The target is a Cupin 2 conserved barrel domain-containing protein from Rhodococcus.

Target sequence: MRREIGVRMKLVMVGVDEKGRSFVRSESSLSVDEPHTLWFGGVPSIRSALARLDPGAALSGIEPEAGDIRWRLAVVEAGAVASLPEMEDAFDDDGMHYTRTADFDFVVAGEVVCRLDTADIELAAGDAIVLPAARHAWIAGEVGARILCFMVRPHD

Starting minibinder sequence: NNRPFMFVRIGKIDPLTGYRKLVFFLFYKGKLYSARIIVNEDGDIVDFKMRGNGNFYESLEEAREAAKKDPDLKDALDMILKRKPEVVEELRQ

All structures and binding changes described here are computed rather than measured, and reflect how a predictive model judges each variant's interface.

The starting design serves as the first template, the best design so far on which each variant is built and against which it is compared. Phe25Leu and Phe27Tyr together alter its second strand, where Phe25 rests on target Val81, Asp94 and Ile139, and Phe27 on target Val113, Ile139, Ala140 and Gly141. The pair is predicted to be severely damaging, and the model cannot place the binder reliably. Leucine removes a flat ring and tyrosine brings a hydroxyl to a largely nonpolar patch, so either could disturb the packing around target Ile139.

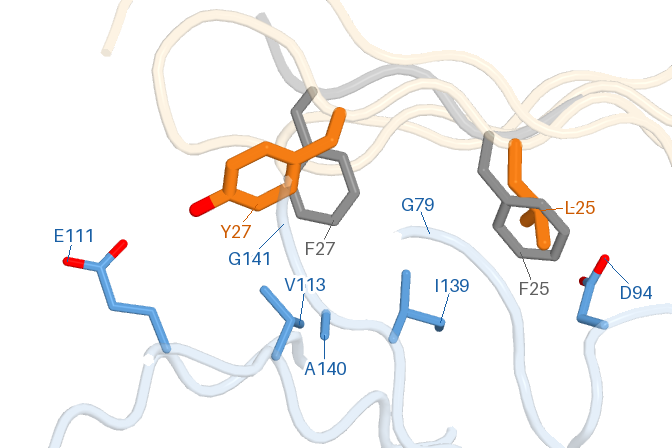
Phe27Tyr and Phe25Leu near target Asp94, Val113 and Ile139, with old side chains in gray, new ones in orange and target residues in blue. These views use one predicted model apiece and draw its polar contacts as dashes; the description keeps to bonds found in a majority of the models.

Leu32Val shortens a third-strand side chain that lies against target Val113, Arg115 and Ile139. The mutation is predicted to be tolerated, with no clear gain, and the template keeps leucine. Valine packs only against Val113 but forms a backbone hydrogen bond to Arg115, while binder Arg51 loses its salt bridge to target Asp120. A smaller aliphatic residue apparently covers enough of this patch.

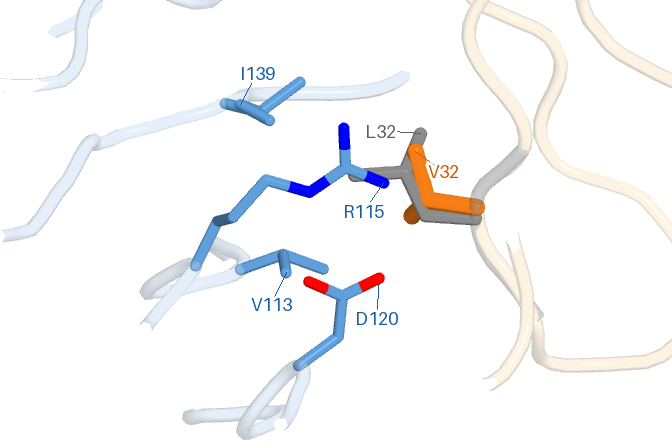
Leu32Val beside target Val113, Arg115, Asp120 and Ile139.

Asn53Gly removes the side chain from a binder loop residue that has no lasting contact with the target. This variant comes out ahead in the prediction and becomes the template. Gly53 only grazes target Arg115 and Asp120, so new side-chain packing cannot account for the gain. Glycine allows backbone angles that are difficult for other residues, and it may let the loop settle more comfortably beside Asp120.

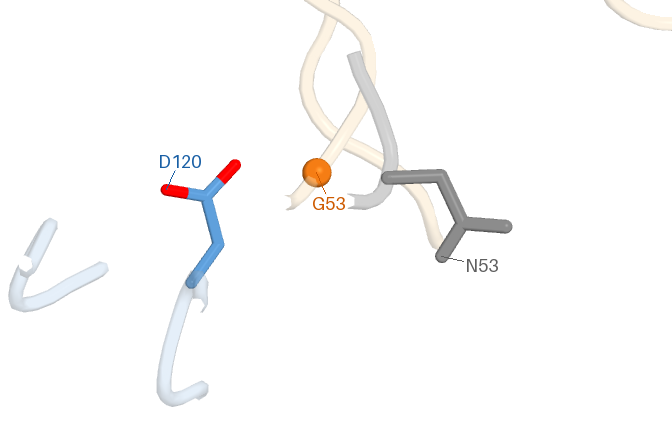
Asn53Gly near target Asp120.

In the first strand, Phe7Arg replaces a ring that spans target Gly79, Ala80, Val81 and Ile139. The prediction puts it far behind the template. Arginine retains only the contact with Gly79, and although binder Arg51 gains a hydrogen bond to the backbone of target Ala119, binder Leu32 loses contacts with target Arg115 and Asp120. A flexible, charged side chain is probably a poor cover for the small nonpolar residues beneath position 7.

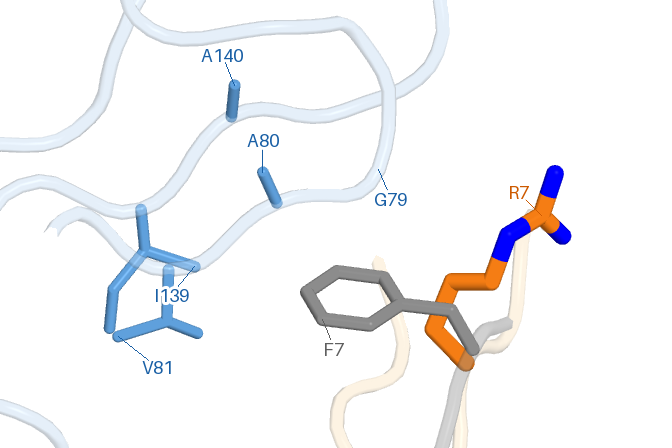
Phe7Arg at target Gly79, Ala80, Val81 and Ile139.

Phe5Asn and Leu32Tyr are combined next. Phe5 lies across target Gly79, Gly141 and Glu142, while Leu32 in this template meets target Val113, Arg115, Asp120 and Ile139. The combination is predicted to be highly damaging and yields no dependable binding arrangement. Glycines leave the target backbone open to a flat ring, which asparagine cannot imitate, and tyrosine may be too bulky at position 32. The two effects cannot be separated here.

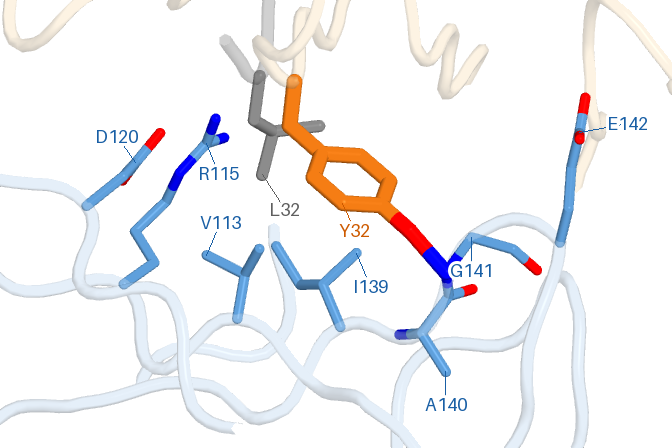
Leu32Tyr near target Val113, Arg115, Asp120 and Ile139.

Phe25Asn and Leu32Asp put polar groups in place of two hydrophobic side chains that share target Ile139, with Phe25 also touching target Val81 and Asp94, and Leu32 target Val113, Arg115 and Asp120. The variant falls far behind in the prediction, and its position on the target is uncertain. Together the mutations probably strip too much cover from Ile139. Aspartate might also be repelled by Asp120, although neither mutation can be blamed individually.

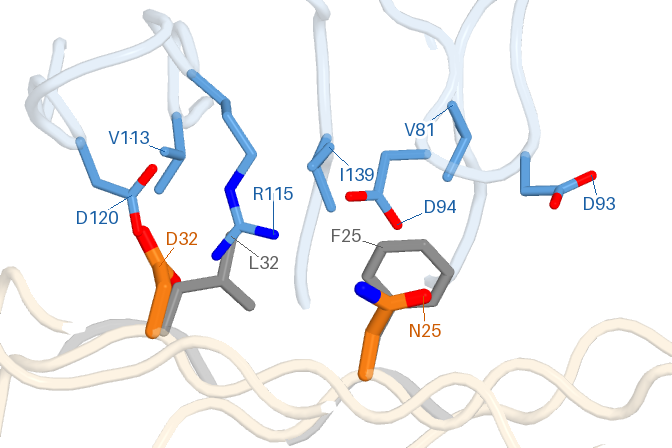
Leu32Asp and Phe25Asn, superimposed on the template's pose, with target Val81, Asp94, Val113, Arg115, Asp120 and Ile139.

Asn1Asp adds a negative charge at the binder's amino terminus, which makes no sustained contact with the target. The predicted effect is neutral, and the mutation is not carried forward. Aspartate likewise stays clear of the target, and the only added contact is some packing of binder Arg36 against target Asp93. A charge so far from the interface presumably has little to act on.

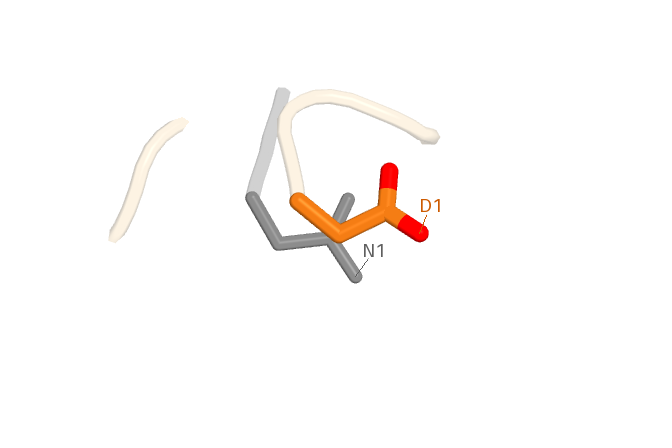
Asn1Asp, with no target residue close enough to be drawn.

Ser34Glu changes a small third-strand residue that hydrogen-bonds to target Arg115. It is predicted to be strongly damaging. Glutamate does form a salt bridge with Arg115, and binder Arg36 gains one with target Asp94, but Arg36 also ends up close to the like-charged Arg115. Binder Phe7 loses target Val81, and binder Lys21 loses target Asp93. The longer side chain seems to obtain its ion pair at the expense of the surrounding fit.

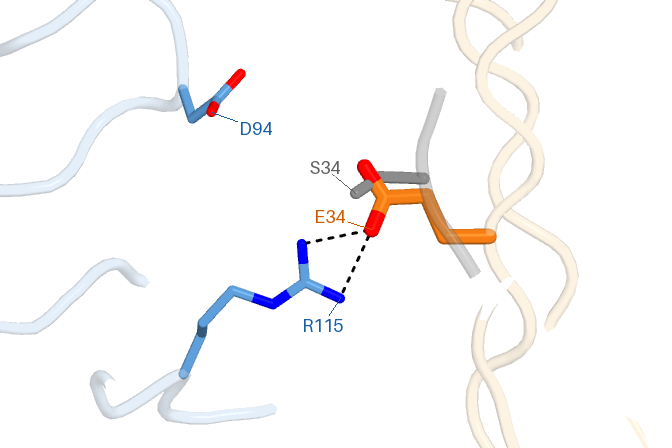
Ser34Glu with target Arg115 and Asp94.

Arg3Lys is paired with Phe25His. Arg3, in a loop, forms a salt bridge with target Glu142, and Phe25 contacts target Val81, Asp94 and Ile139. The pair is predicted to be advantageous, and both mutations enter the template. Lys3 has no persistent contact, whereas His25 keeps the packing on Val81 and Ile139 and adds a hydrogen bond to Asp94. Binder Arg9 moves from the backbone of target Asp93 to a salt bridge with Asp94, binder Val23 also packs on Asp94, and binder Lys21 releases Asp93. A ring that can donate a hydrogen bond plausibly suits this border between nonpolar and acidic surface, although the gain cannot be assigned to histidine alone.

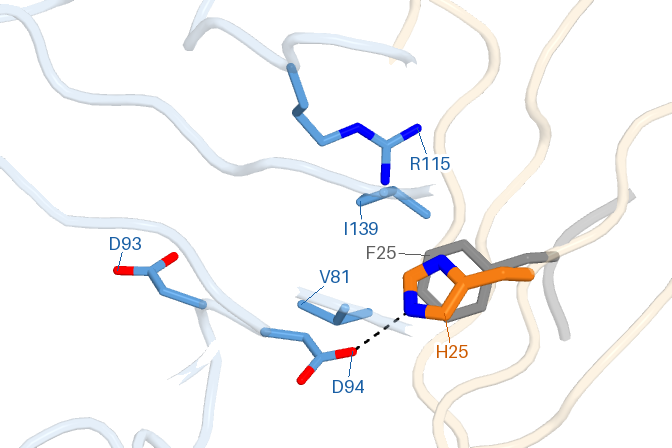
Phe25His among target Val81, Asp93, Asp94 and Ile139.

His25Phe and Ser34Thr then restore the phenyl ring and add a methyl group, replacing the residues that hydrogen-bond to target Asp94 and Arg115, respectively. This variant comes out behind in the prediction. Thr34 still bonds to Arg115 and Phe25 packs as it did originally, but the hydrogen bond from position 25 is gone. Binder Arg9 and Val23 leave Asp94, while Arg9 and binder Lys21 return to target Asp93. The weakened hold on Asp94 may contribute, and either mutation could be responsible.

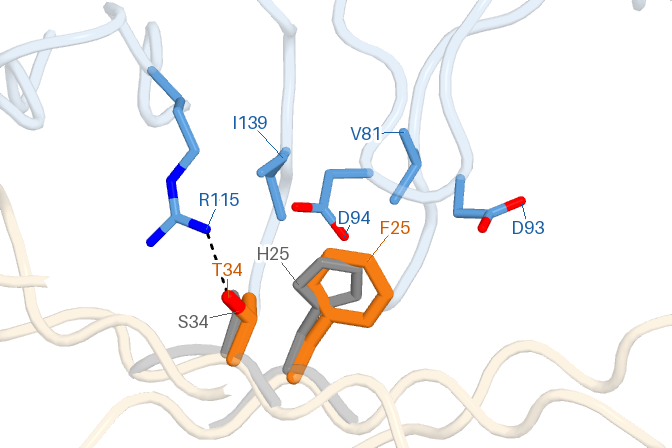
His25Phe and Ser34Thr with target Val81, Asp94, Arg115 and Ile139.

Ser34Thr is also made alone, leaving His25 in place and changing only the serine that bonds to target Arg115. The predicted damage is large. The hydrogen bond survives and binder Arg36 gains a salt bridge to target Asp94, yet binder Arg9 and Val23 again lose that aspartate. Since both threonine and glutamate fare poorly, position 34 may have room for little more than serine. Threonine is more damaging here than alongside Phe25, so the preceding result does not isolate a benefit of histidine.

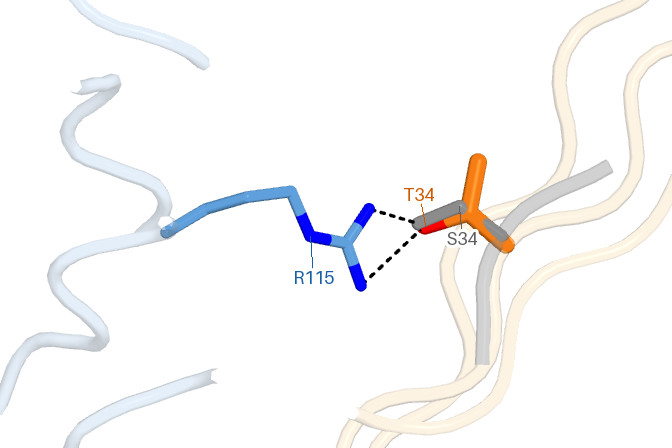
Ser34Thr beside target Arg115.

Ile38Trp and Gly54Lys enlarge two binder residues: Ile38, in the third strand, has no regular target contact, and Gly54, in a loop, brushes target Thr118 and Ala119. Together they are predicted to be damaging. Trp38 still finds no partner, and Lys54 packs against Ala119, while binder Arg9 and Val23 lose target Asp94 and binder Lys21 pairs with both Asp93 and Asp94. Added bulk could strain the loop or the binder's own fold, but the contacts do not show which.

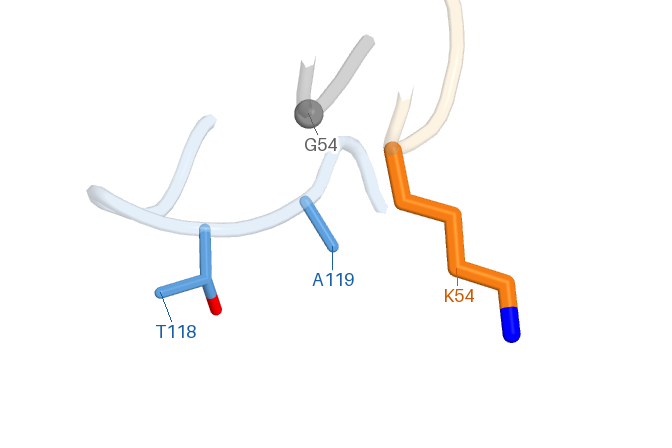
Gly54Lys near target Thr118 and Ala119.

Gly54Ser makes a smaller addition to the same glycine beside target Thr118 and Ala119. It lands far behind the template in the prediction. Serine touches those residues and target Asp120 only lightly, and binder Arg9, Val23 and Lys21 rearrange as in the preceding variant. The local contacts hardly explain so large a loss. Both variants that replace Gly54 fall behind, which suggests that the loop needs a backbone conformation favored by glycine.

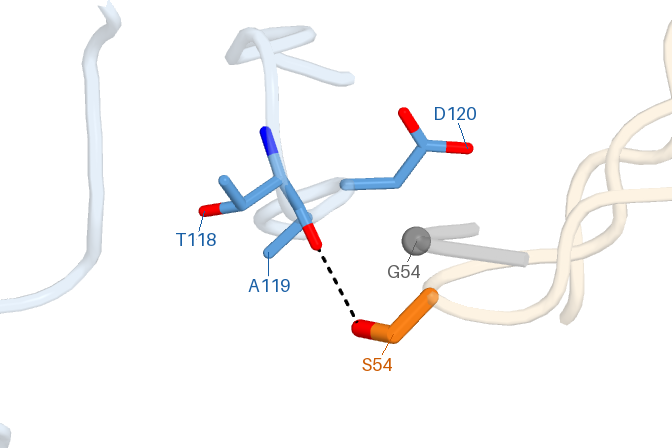
Gly54Ser near target Thr118, Ala119 and Asp120.

Arg9Lys keeps the positive charge of a first-strand residue that packs on target Val81 and Asp94 and forms a salt bridge with the latter. The exchange is predicted to be damaging. Lysine makes only a glancing contact with target Asp93, which binder Lys21 now engages, and binder Val23 and His25 both lose their contacts with Asp94. Arginine's longer reach and flat guanidinium group probably hold this cluster together in a way that charge alone cannot.

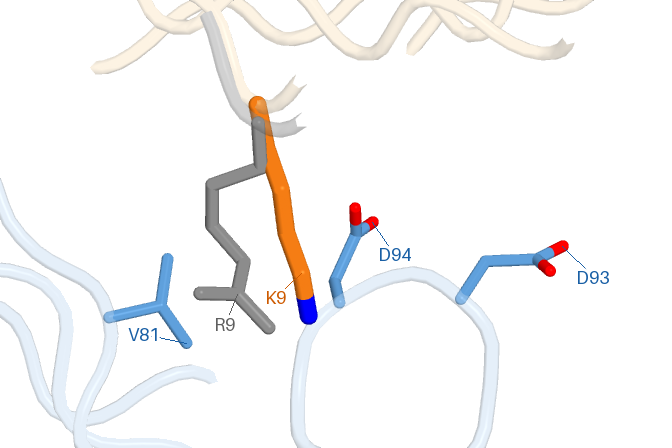
Arg9Lys with target Val81, Asp93 and Asp94.

Phe5Arg places a positive charge where the binder's ring covers target Gly79, Gly141 and Glu142. The variant comes out far behind, with no well-defined complex predicted. Whatever attraction Glu142 might offer appears insufficient to replace a ring lying flat on the two glycines. This single mutation supports the idea that the loss of Phe5 also mattered in the variant carrying Phe5Asn.

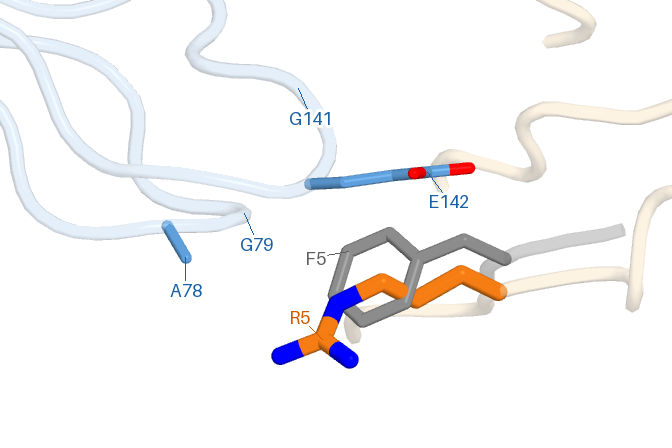
Phe5Arg near target Gly79, Gly141 and Glu142.

Phe7Tyr and Phe27Met alter two rings that meet at target Ile139, with Phe7 also covering target Gly79, Ala80 and Val81, and Phe27 target Val113, Ala140 and Gly141. Heavy damage is predicted. Tyr7 keeps only Gly79 and Met27 only Val113 and Gly141, so neither reaches Ile139. Binder Phe5 slides from Gly79 to target Ala78, and binder Arg9 loses its salt bridge to target Asp94. The patch seems closely fitted to the phenylalanines, though the share of each mutation is unknown.

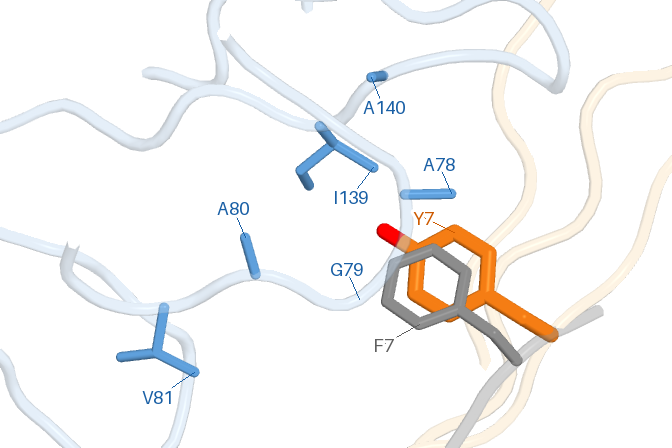
Phe7Tyr at target Gly79, Ala80, Val81 and Ile139.

Gly30His and Arg36Lys change a loop glycine that skims target Glu122 and a third-strand arginine that, in this template, forms a salt bridge with target Asp92. The prediction places the pair behind the template. His30 gains no real hold on Glu122, while Lys36 pairs with target Asp94, which binder Arg9 and Val23 vacate. Lysine may compete with Arg9 for that carboxylate, or the loop may need its glycine.

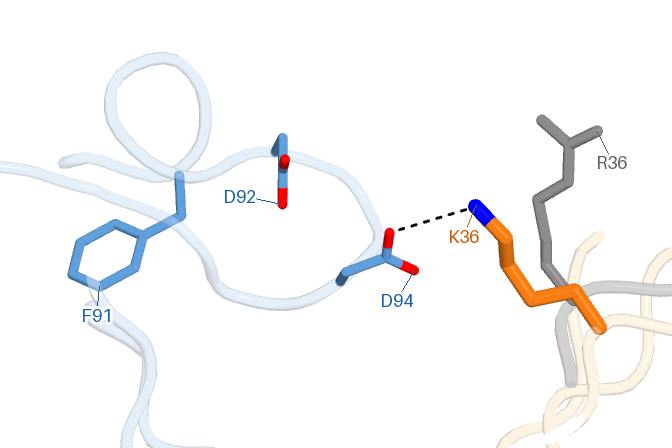
Arg36Lys with target Phe91, Asp92 and Asp94.

The best design overall carries Arg3Lys, Phe25His and Asn53Gly. It comes out far ahead of the starting design in the prediction, and its interface is modelled with confidence.

Final sequence: NNKPFMFVRIGKIDPLTGYRKLVFHLFYKGKLYSARIIVNEDGDIVDFKMRGGGNFYESLEEAREAAKKDPDLKDALDMILKRKPEVVEELRQ

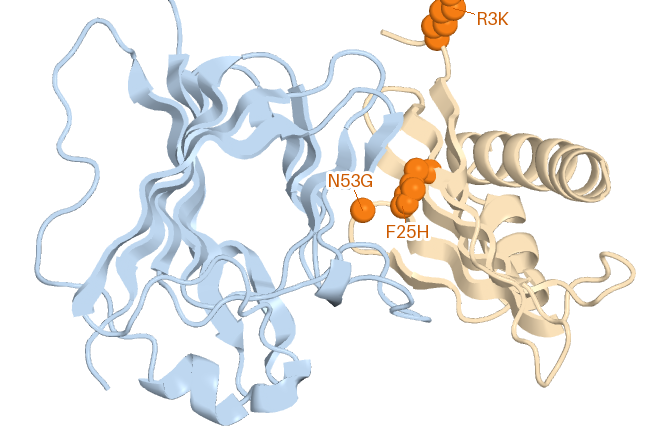
The whole final complex, with the target in pale blue, the binder in pale orange and the side chains that differ from the start as orange spheres.

The predictions favor a binder whose strands lay flat, nonpolar rings over the target's Gly79, Val81, Val113, Ile139 and Gly141. Binder Phe5, Phe7 and Phe27 provide this cover, with leucine or valine at position 32 beside them. Arginine is strongly disfavored at positions 5 and 7, and even conservative replacements of these rings fare poorly in the combinations tried.

Along the target's acidic loop, the favored arrangement gathers binder Arg9, Val23 and His25 around Asp94, with Arg36 paired to Asp92. Position 9 calls for arginine rather than lysine, and position 25 appears to suit a ring, with histidine able to serve both the nonpolar patch and the carboxylate. The salt bridge from binder position 3 to target Glu142 seems dispensable.

Near target Arg115 and Asp120, the predictions favor small residues: serine at binder position 34 and glycine at 53 and 54. In the final model, the Gly53 backbone hydrogen-bonds to Asp120, and binder Arg51 pairs with the same aspartate and bonds to the backbone of target Leu116. Added bulk at positions 34 and 54 is best avoided, as is any new salt bridge that costs the neighboring packing.